The target is a TLDc domain-containing protein from Enterobacterales.

Target sequence: MQLLSLRTIDGDTLYLKFRNVITEAFLDTPTKSYDFFGDVVLSQCINGSLIFALEYGSPYIKGCLVTGWENGFKGKNSPEGFCFAERNIPEAVWFGKNNILIIIRNQMDVGTWKGKYIIYDNAKKSGERAYSSDNLPSKDGYMIFALNK

Starting antibody Fv, with each chain numbered sequentially: VH: DVQLQESGPSLVKPSQTLSLTCSVTGDSITLGVWSWIRKFPGNRLEYMGYVLNKENIYYNPSLKSRISITRDTSKNQYYLDLNSVTTEDTATYYCANLHKGYWGQGTLVTVSA VL: DIVLTQSPATLSVTPGNSVSLSCRASQSVRRFLHWYQQKSHESPRLLIKYANTRDSGIPSRFRGRGRGTRFRLSINSVETEDFGMYFCQQLRQDPYTFGGGTKLEIK

Predicted starting complex, target first:
Amino acid sequence: MQLLSLRTIDGDTLYLKFRNVITEAFLDTPTKSYDFFGDVVLSQCINGSLIFALEYGSPYIKGCLVTGWENGFKGKNSPEGFCFAERNIPEAVWFGKNNILIIIRNQMDVGTWKGKYIIYDNAKKSGERAYSSDNLPSKDGYMIFALNK
Amino acid sequence: DVQLQESGPSLVKPSQTLSLTCSVTGDSITLGVWSWIRKFPGNRLEYMGYVLNKENIYYNPSLKSRISITRDTSKNQYYLDLNSVTTEDTATYYCANLHKGYWGQGTLVTVSA
Amino acid sequence: DIVLTQSPATLSVTPGNSVSLSCRASQSVRRFLHWYQQKSHESPRLLIKYANTRDSGIPSRFRGRGRGTRFRLSINSVETEDFGMYFCQQLRQDPYTFGGGTKLEIK
Repeated sequence: MQLLSLRTIDGDTLYLKFRNVITEAFLDTPTKSYDFFGDVVLSQCINGSLIFALEYGSPYIKGCLVTGWENGFKGKNSPEGFCFAERNIPEAVWFGKNNILIIIRNQMDVGTWKGKYIIYDNAKKSGERAYSSDNLPSKDGYMIFALNK
Repeated sequence: DVQLQESGPSLVKPSQTLSLTCSVTGDSITLGVWSWIRKFPGNRLEYMGYVLNKENIYYNPSLKSRISITRDTSKNQYYLDLNSVTTEDTATYYCANLHKGYWGQGTLVTVSA
Repeated sequence: DIVLTQSPATLSVTPGNSVSLSCRASQSVRRFLHWYQQKSHESPRLLIKYANTRDSGIPSRFRGRGRGTRFRLSINSVETEDFGMYFCQQLRQDPYTFGGGTKLEIK
């Protein structure tokens, strides 16, 4: 699975390539083209998954963890995973039996959010997938991958 | 086709709370930076704040905790509350996603006795 | 906060002539700068995103240049529909900020 950047007259965007299929990289977007200017700030394969992030009007970072690829559903290839959007690049991904966590250090100098970490949990319903905390969860039952920049 | 639409009262009395709703169609608000901006008489624009998710919210320090921004993902709506308004809060209020270039039509809110 | 200073405040031009509008940032915003047009009683219209890329449907007479702290919006051969307010906006740092605007008016 490869991350591709395609430059067009209307800007850059990101694609996923898996075998001979190419689709838009962001899993949570409608089919509309989005314009991006900035750097890919994270692109890393971990535990058979791809995590990527684009600086989308700094300090705003948007990315996804792609955990699988559903082939042939309704004639479309459907990458699987979940997305995040925060002020910082994720520091780690924790793979558990029943969930996956993306660990992001919070930027505590702005806003009303006061926890040290923002944690994305794919077992939570859409819309409520992230929470803040001063402490990381118990490491028990997780395979933990630190992310390099 | 993405559309943002502001709704709420056009007249608010001093010391009351200004409450606005942004209804979004054509895109989901569950992720991304969904903002409130206002334009004062005299054409000055002020960025008020955003909601990114339920617990990641930013407020411009200039609003001194008078501001609250919340969302309801089941309705695909997000909200502005501005407490203790004065005549200086008279402005056209916009909801927007600045990274995607989406703006609502704007709603004029007048604060007057 | 990053202060955006636009100049001139007002620019009077005869249709058919070309103009250049300036936006200066108090510290680097890299390419994270947008240009907007706003006519009376309308929402802001995104013209140029990320310093130099026209938004979809924007005429080629609009051109953005710059990086860092100094940015320009050029309008070649101004048309009557181009009169109105123009402002820049940075997305480099919270809070996002807007310039004071340049009024483009008929001479």

All structures and binding outcomes here are predictions from modelled complexes, and none was measured.

## Variant 1: VH 52 and VL 96

The mutations VH L52→Y / VL Y96→P lowered predicted affinity relative to the starting design. VH L52, in CDR-H2, had packed against target Y60, A85 and E86, while VL Y96, in CDR-L3, only grazed target S58. The variant could not be placed on the target with confidence, so its new contacts were unknown. Tyrosine may have been too bulky for the space leucine filled, or proline may have distorted CDR-L3. The starting design remained the running best.

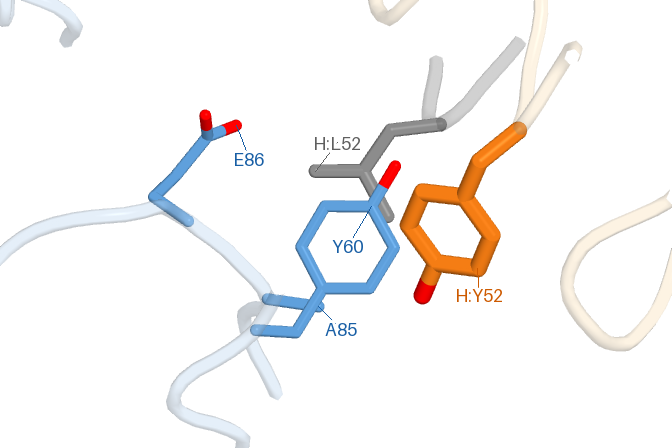
VH L52→Y beside target Y60, A85 and E86, with the old side chain gray, the new one orange and target residues blue. These views use one predicted model apiece and draw its polar contacts as dashes; the text counts only contacts that most of the models share.

## Variant 2: VH 31 and VH 58

With VH L31→D / VH Y58→N, the modelled interface deteriorated. VH L31, in CDR-H1, had rested on target C83, F84 and A85, and VH Y58, in CDR-H2, on target V110. No reliable pose emerged for the variant. Burying a carboxylate against a nonpolar patch costs it its water and offers little in return, which made the aspartate a plausible cause, although the asparagine could have contributed. Neither mutation was kept.

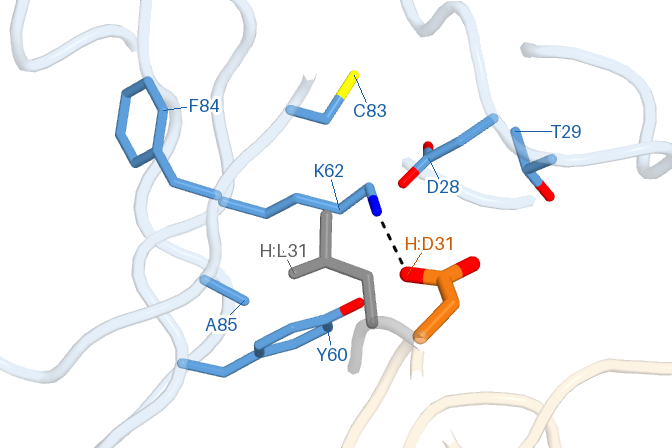
VH L31→D among target D28, Y60, K62, C83, F84 and A85.

## Variant 3: VL 30 and VL 92

Predicted affinity was about the same after VL R30→K / VL R92→F. VL R30, in CDR-L1, had formed salt bridges with target D39 and E55. Lysine kept the charge but held no persistent contact, perhaps because its amine cannot span carboxylates as arginine's broad guanidinium can. At VL 92, in CDR-L3, phenylalanine merely brushed target S58, as arginine had.

Elsewhere, VL R54 gained a salt bridge with target D10, VL Y50 packed against target Y56 and VH L31 reached target Y120, while VH E55 lost its hydrogen bond to target S132. These gains and losses may have cancelled. The running best was unchanged.

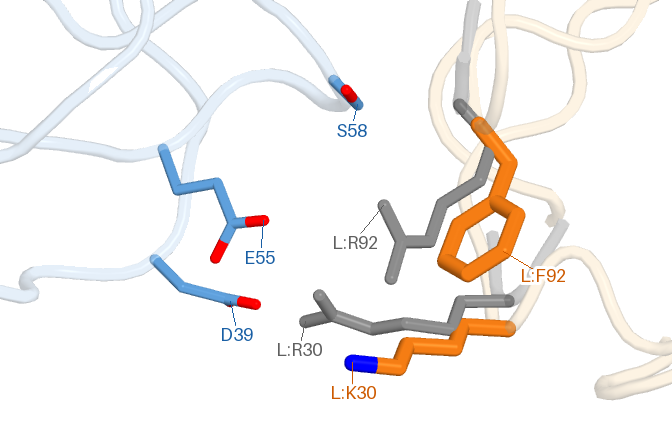
VL R30→K / VL R92→F with target D39, E55 and S58.

## Variant 4: VH 53 and VL 92

The modelled interface improved with VH N53→H / VL R92→D, and this variant became the running best. In CDR-H2, histidine did what asparagine had done, hydrogen bonding to target E86 and packing against target W113. Its ring suits such a site because it offers both polar nitrogens and a flat face.

VL D92 made a backbone-to-backbone hydrogen bond with target S58, which the arginine had scarcely reached. Because that bond used the main chain, it suggested a small adjustment of the loop more than a need for negative charge. The gain came even though VL R30 lost its salt bridge with target D39, and it could not be assigned to either mutation alone.

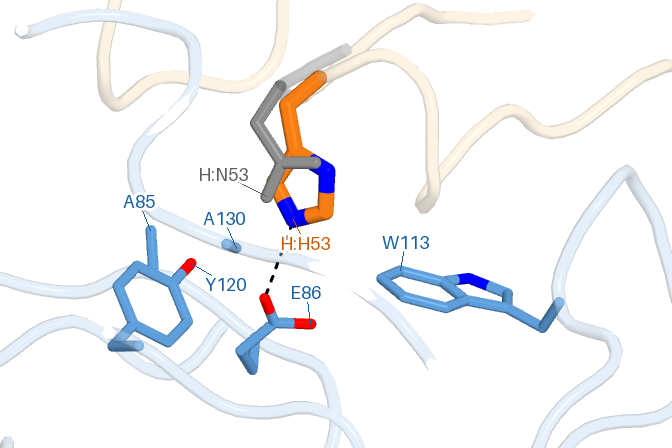
VH N53→H near target A85, E86, W113, Y120 and A130.

## Variant 5: VH 55 and VH 56

VH E55→P / VH N56→L gave lower predicted affinity than the running best. Both CDR-H2 residues had packed against target W113, and VH N56 had also hydrogen bonded to target R87. The variant's placement was too uncertain to show what replaced these contacts. Leucine has no polar group to offer an arginine, and proline restricts the backbone, so either could have unsettled the loop. Both were dropped.

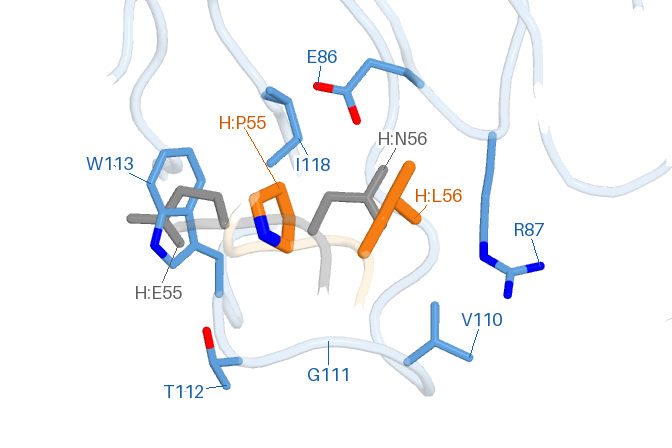
VH E55→P / VH N56→L alongside target E86, R87, V110, T112 and W113.

## Variant 6: VH 53 and VL 92

The pair VH H53→S / VL D92→K left the modelled interface roughly as good as before. Serine preserved the hydrogen bond to target E86 but lost histidine's packing on target W113. Lysine retained the backbone bond to target S58 despite the reversed charge, supporting the view that this contact did not require an acidic side chain. New packing of VH L52, N56 and K100 against target Y60, R87 and Y34, respectively, may have made up for the missing ring. Variant 4 stayed the running best.

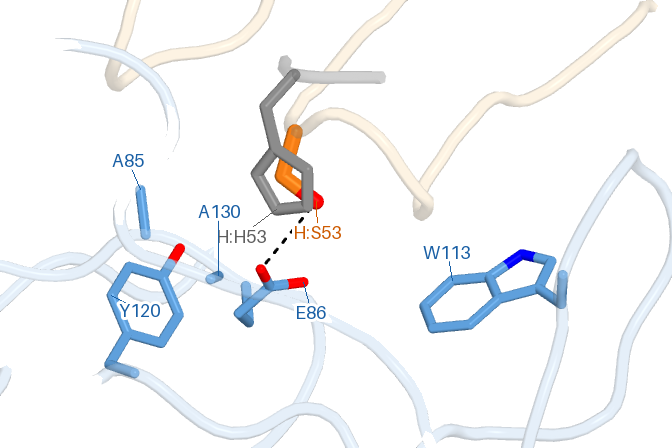
VH H53→S near target A85, E86, W113, Y120 and A130.

## Variant 7: VL 31 and VL 50

Predicted affinity fell sharply with VL R31→N / VL Y50→W. VL R31, in CDR-L1, had formed a salt bridge with target D39 and a hydrogen bond to the backbone of target F37. VL Y50, in CDR-L2, had packed against that same phenylalanine. No trustworthy arrangement was found for the new complex. Asparagine lacks arginine's charge and reach, and tryptophan needs more room than tyrosine, so the mutations may have undermined the same target loop together. Neither was carried forward.

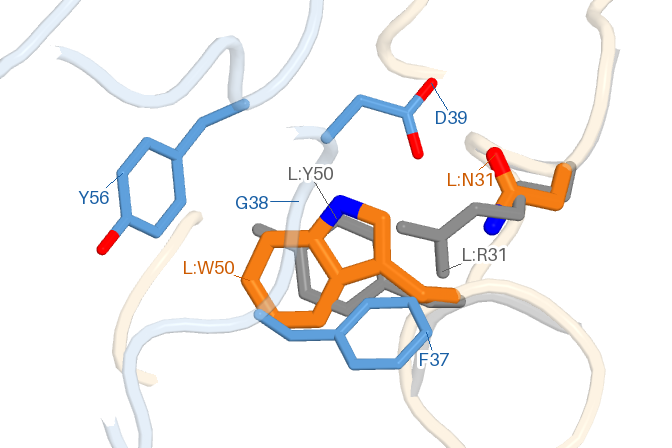
VL R31→N / VL Y50→W beside target F37, G38, D39 and Y56.

## Variant 8: VH 55 and VL 91

VH E55→Q / VL L91→I made little difference to predicted affinity. Glutamine, similar in shape to glutamate but neutral, still lay against target W113 and also reached target I118, suggesting that the charge was dispensable here. In CDR-L3, isoleucine skimmed target Y56, G57 and S58 just as leucine had. VH L31 gained a backbone hydrogen bond to target Y60, and VH N56 packed on target R87, but these additions brought no clear benefit. The running best did not change.

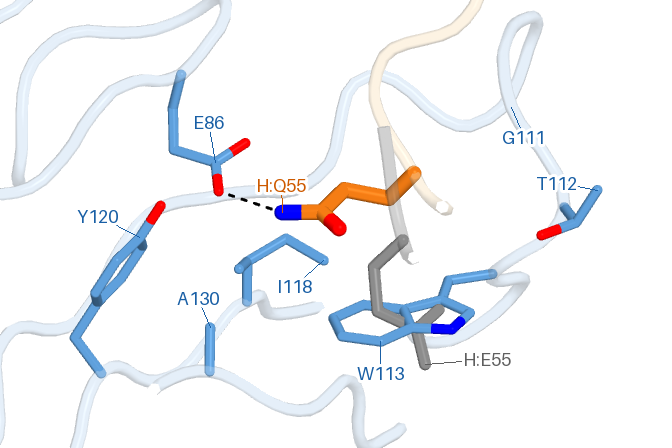
VH E55→Q with target E86, T112, W113, I118, Y120 and A130.

## Variant 9: VH 55 and VL 92

After VH E55→V / VL D92→H, the modelled interface deteriorated. VH E55 had packed against target W113, and VL D92 had bonded through its backbone to target S58. The variant's pose was unresolved. Since VL 92 had accommodated quite different side chains, valine was the likelier cause, though this was not isolated. The results with glutamine, proline and valine together suggested that VH 55 preferred a long, flexible, polar residue. The variant was set aside.

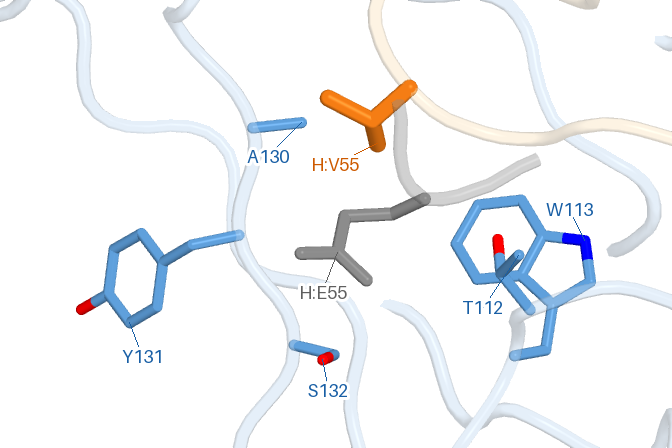
VH E55→V, with the variant laid onto the earlier design's pose, near target T112, W113, A130, Y131 and S132.

## Variant 10: VH 30 and VH 58

Predicted affinity was higher with VH T30→I / VH Y58→G, which became the new running best. Both positions gave up contacts. In CDR-H1, threonine had packed against target G127, whereas isoleucine had no lasting partner. Glycine abandoned tyrosine's packing on target V110 and only grazed target R87.

The mutated residues' own contacts therefore did not explain the gain. Elsewhere, VH L31 packed against target K62 and made a backbone hydrogen bond to target Y60, and VH E55 packed on target S132. VH K100 no longer lay close to the like-charged target K62, although VL D94 lost its salt bridge with target R87. The loops may simply have settled more comfortably.

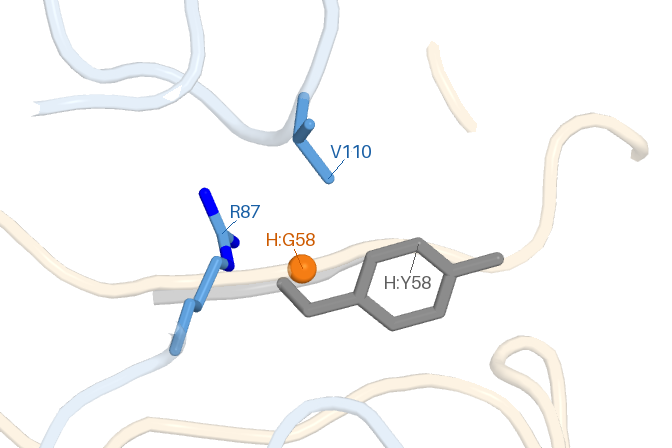
VH Y58→G beside target R87 and V110.

## Variant 11: VH 50 and VH 58

The modelled interface deteriorated severely with VH Y50→V / VH G58→S. VH Y50, in CDR-H2, had packed against target P59 and hydrogen bonded to target R87, which VH G58 only brushed. The model could not settle on a pose for the variant. Valine has neither tyrosine's reach nor its hydroxyl, so that loss offered the simplest explanation, though an effect of the serine could not be excluded. Variant 10 remained the running best.

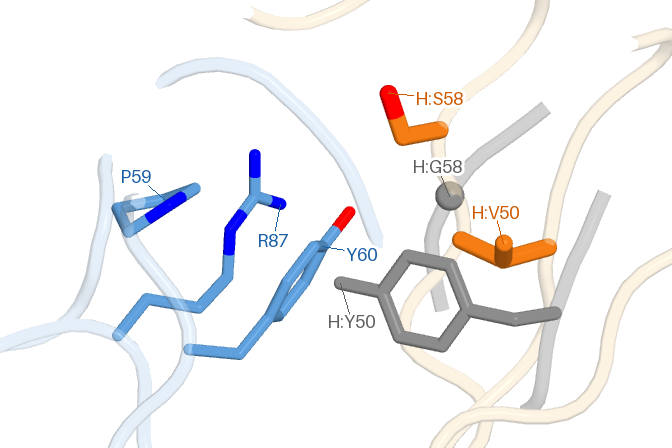
VH Y50→V / VH G58→S with target P59, Y60 and R87.

## Variant 12: VH 31 and VH 99

VH L31→F / VH H99→R produced a large drop in predicted affinity. VH L31 had nestled among target D28, K62, C83, F84 and A85, with a backbone hydrogen bond to target Y60. VH H99, in CDR-H3, had packed against target Y56 and Y60. Where the variant would sit was unclear. Phenylalanine may have crowded a site suited to leucine, while arginine replaced a compact ring with a long charged chain that may have fitted poorly against the tyrosines. Both mutations were discarded.

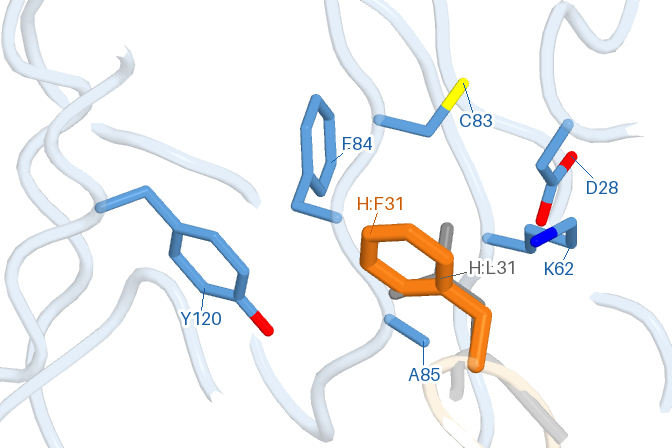
VH L31→F among target D28, K62, C83, F84, A85 and Y120.

## Variant 13: VH 32 and VH 56

With VH G32→Q / VH N56→D, predicted affinity was much higher, and the variant took over as the running best. VH N56 had hydrogen bonded to target E86 and R87 and packed against target R87 and W113. Aspartate kept the tryptophan contact and formed a salt bridge with the arginine, at the price of lying near the like-charged target E86. In CDR-H1, glycine had barely met target Y60, and glutamine made similarly slight contact with target K62.

The binder also shifted on the target. VH E55 gained a backbone hydrogen bond to target T112, and VH K100 packed against target D35 and F36. VH L31 lost its bond to target Y60 and its packing on target K62, and VH Y50 left target P59. The salt bridge was a plausible source of the gain, but the glutamine and the new pose may have shared in it.

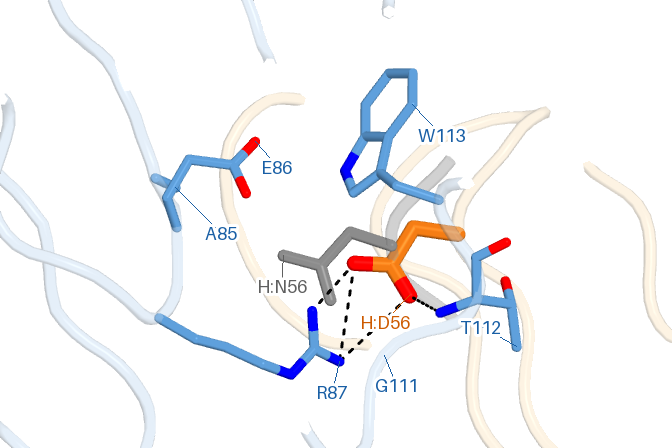
VH N56→D near target A85, E86, R87, T112 and W113.

## Variant 14: VH 33 and VL 50

VH V33→A / VL Y50→I lowered predicted affinity. In CDR-H1, alanine still packed against target Y60, as valine had. VL Y50 had packed against target F37 and Y56 and hydrogen bonded to the backbone of both, whereas isoleucine kept only the packing on target F37.

VL D94 also lost its packing on target Y60. New contacts from VH L31 to target K62, VH Y50 to target Y60 and VL T53 to target F37 evidently did not compensate. Losing tyrosine's ring and hydroxyl seemed the likeliest cause, although the smaller alanine may have added to it. Neither mutation was kept.

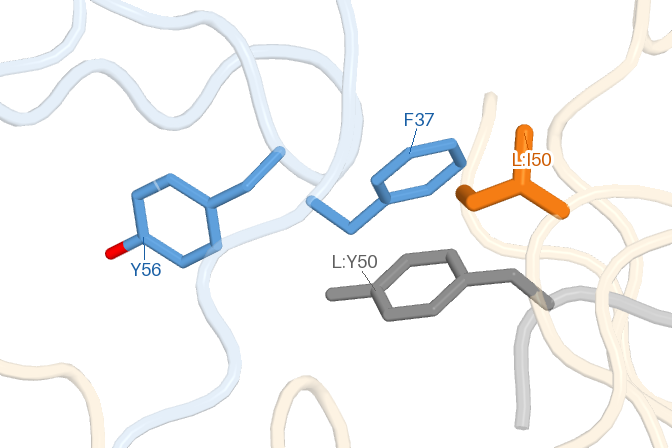
VL Y50→I beside target F37 and Y56.

## The best design

Variant 13 was the best overall, with a confidently modelled interface and far higher predicted affinity than the start. It carried VH T30→I / VH G32→Q / VH N53→H / VH N56→D / VH Y58→G / VL R92→D.

Final sequence: VH: DVQLQESGPSLVKPSQTLSLTCSVTGDSIILQVWSWIRKFPGNRLEYMGYVLHKEDIGYNPSLKSRISITRDTSKNQYYLDLNSVTTEDTATYYCANLHKGYWGQGTLVTVSA VL: DIVLTQSPATLSVTPGNSVSLSCRASQSVRRFLHWYQQKSHESPRLLIKYANTRDSGIPSRFRGRGRGTRFRLSINSVETEDFGMYFCQQLDQDPYTFGGGTKLEIK

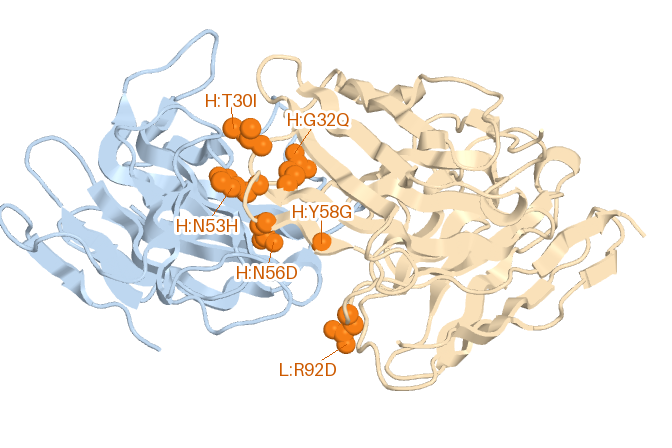
The whole final complex, with the target pale blue, the binder pale orange and the side chains that differ from the start as orange spheres.

## What the predictions favored

Because mutations came in pairs, these preferences were inferences. On VH, the predictions favored a medium-sized aliphatic residue, L31, against target C83, F84 and A85, with L52 also against target A85 and the compact ring of H99 against target Y56 and Y60. Target R87 was best served by the hydroxyl of VH Y50 and the carboxylate of VH D56. Target W113 was covered by VH H53, E55 and D56, with serine tolerated at 53 and glutamine at 55.

On VL, the best design paired R31 with target D39 and R30 with target E55, though the latter appeared less essential. Tyrosine suited VL 50, where it supplied both packing and hydrogen bonds to target F37 and Y56. VL 91 and 92 held target S58 through backbone bonds, which left some freedom in their side chains.

The predictions argued against aspartate or phenylalanine at VH 31, tyrosine at VH 52, proline or valine at VH 55, leucine at VH 56 and arginine at VH 99. They also disfavored proline at VL 96, shortening VL R31 and replacing the tyrosine at position 50 of either chain. Overall, they favored closely sized side chains on the target's nonpolar patches and complementary charges at target R87 and D39.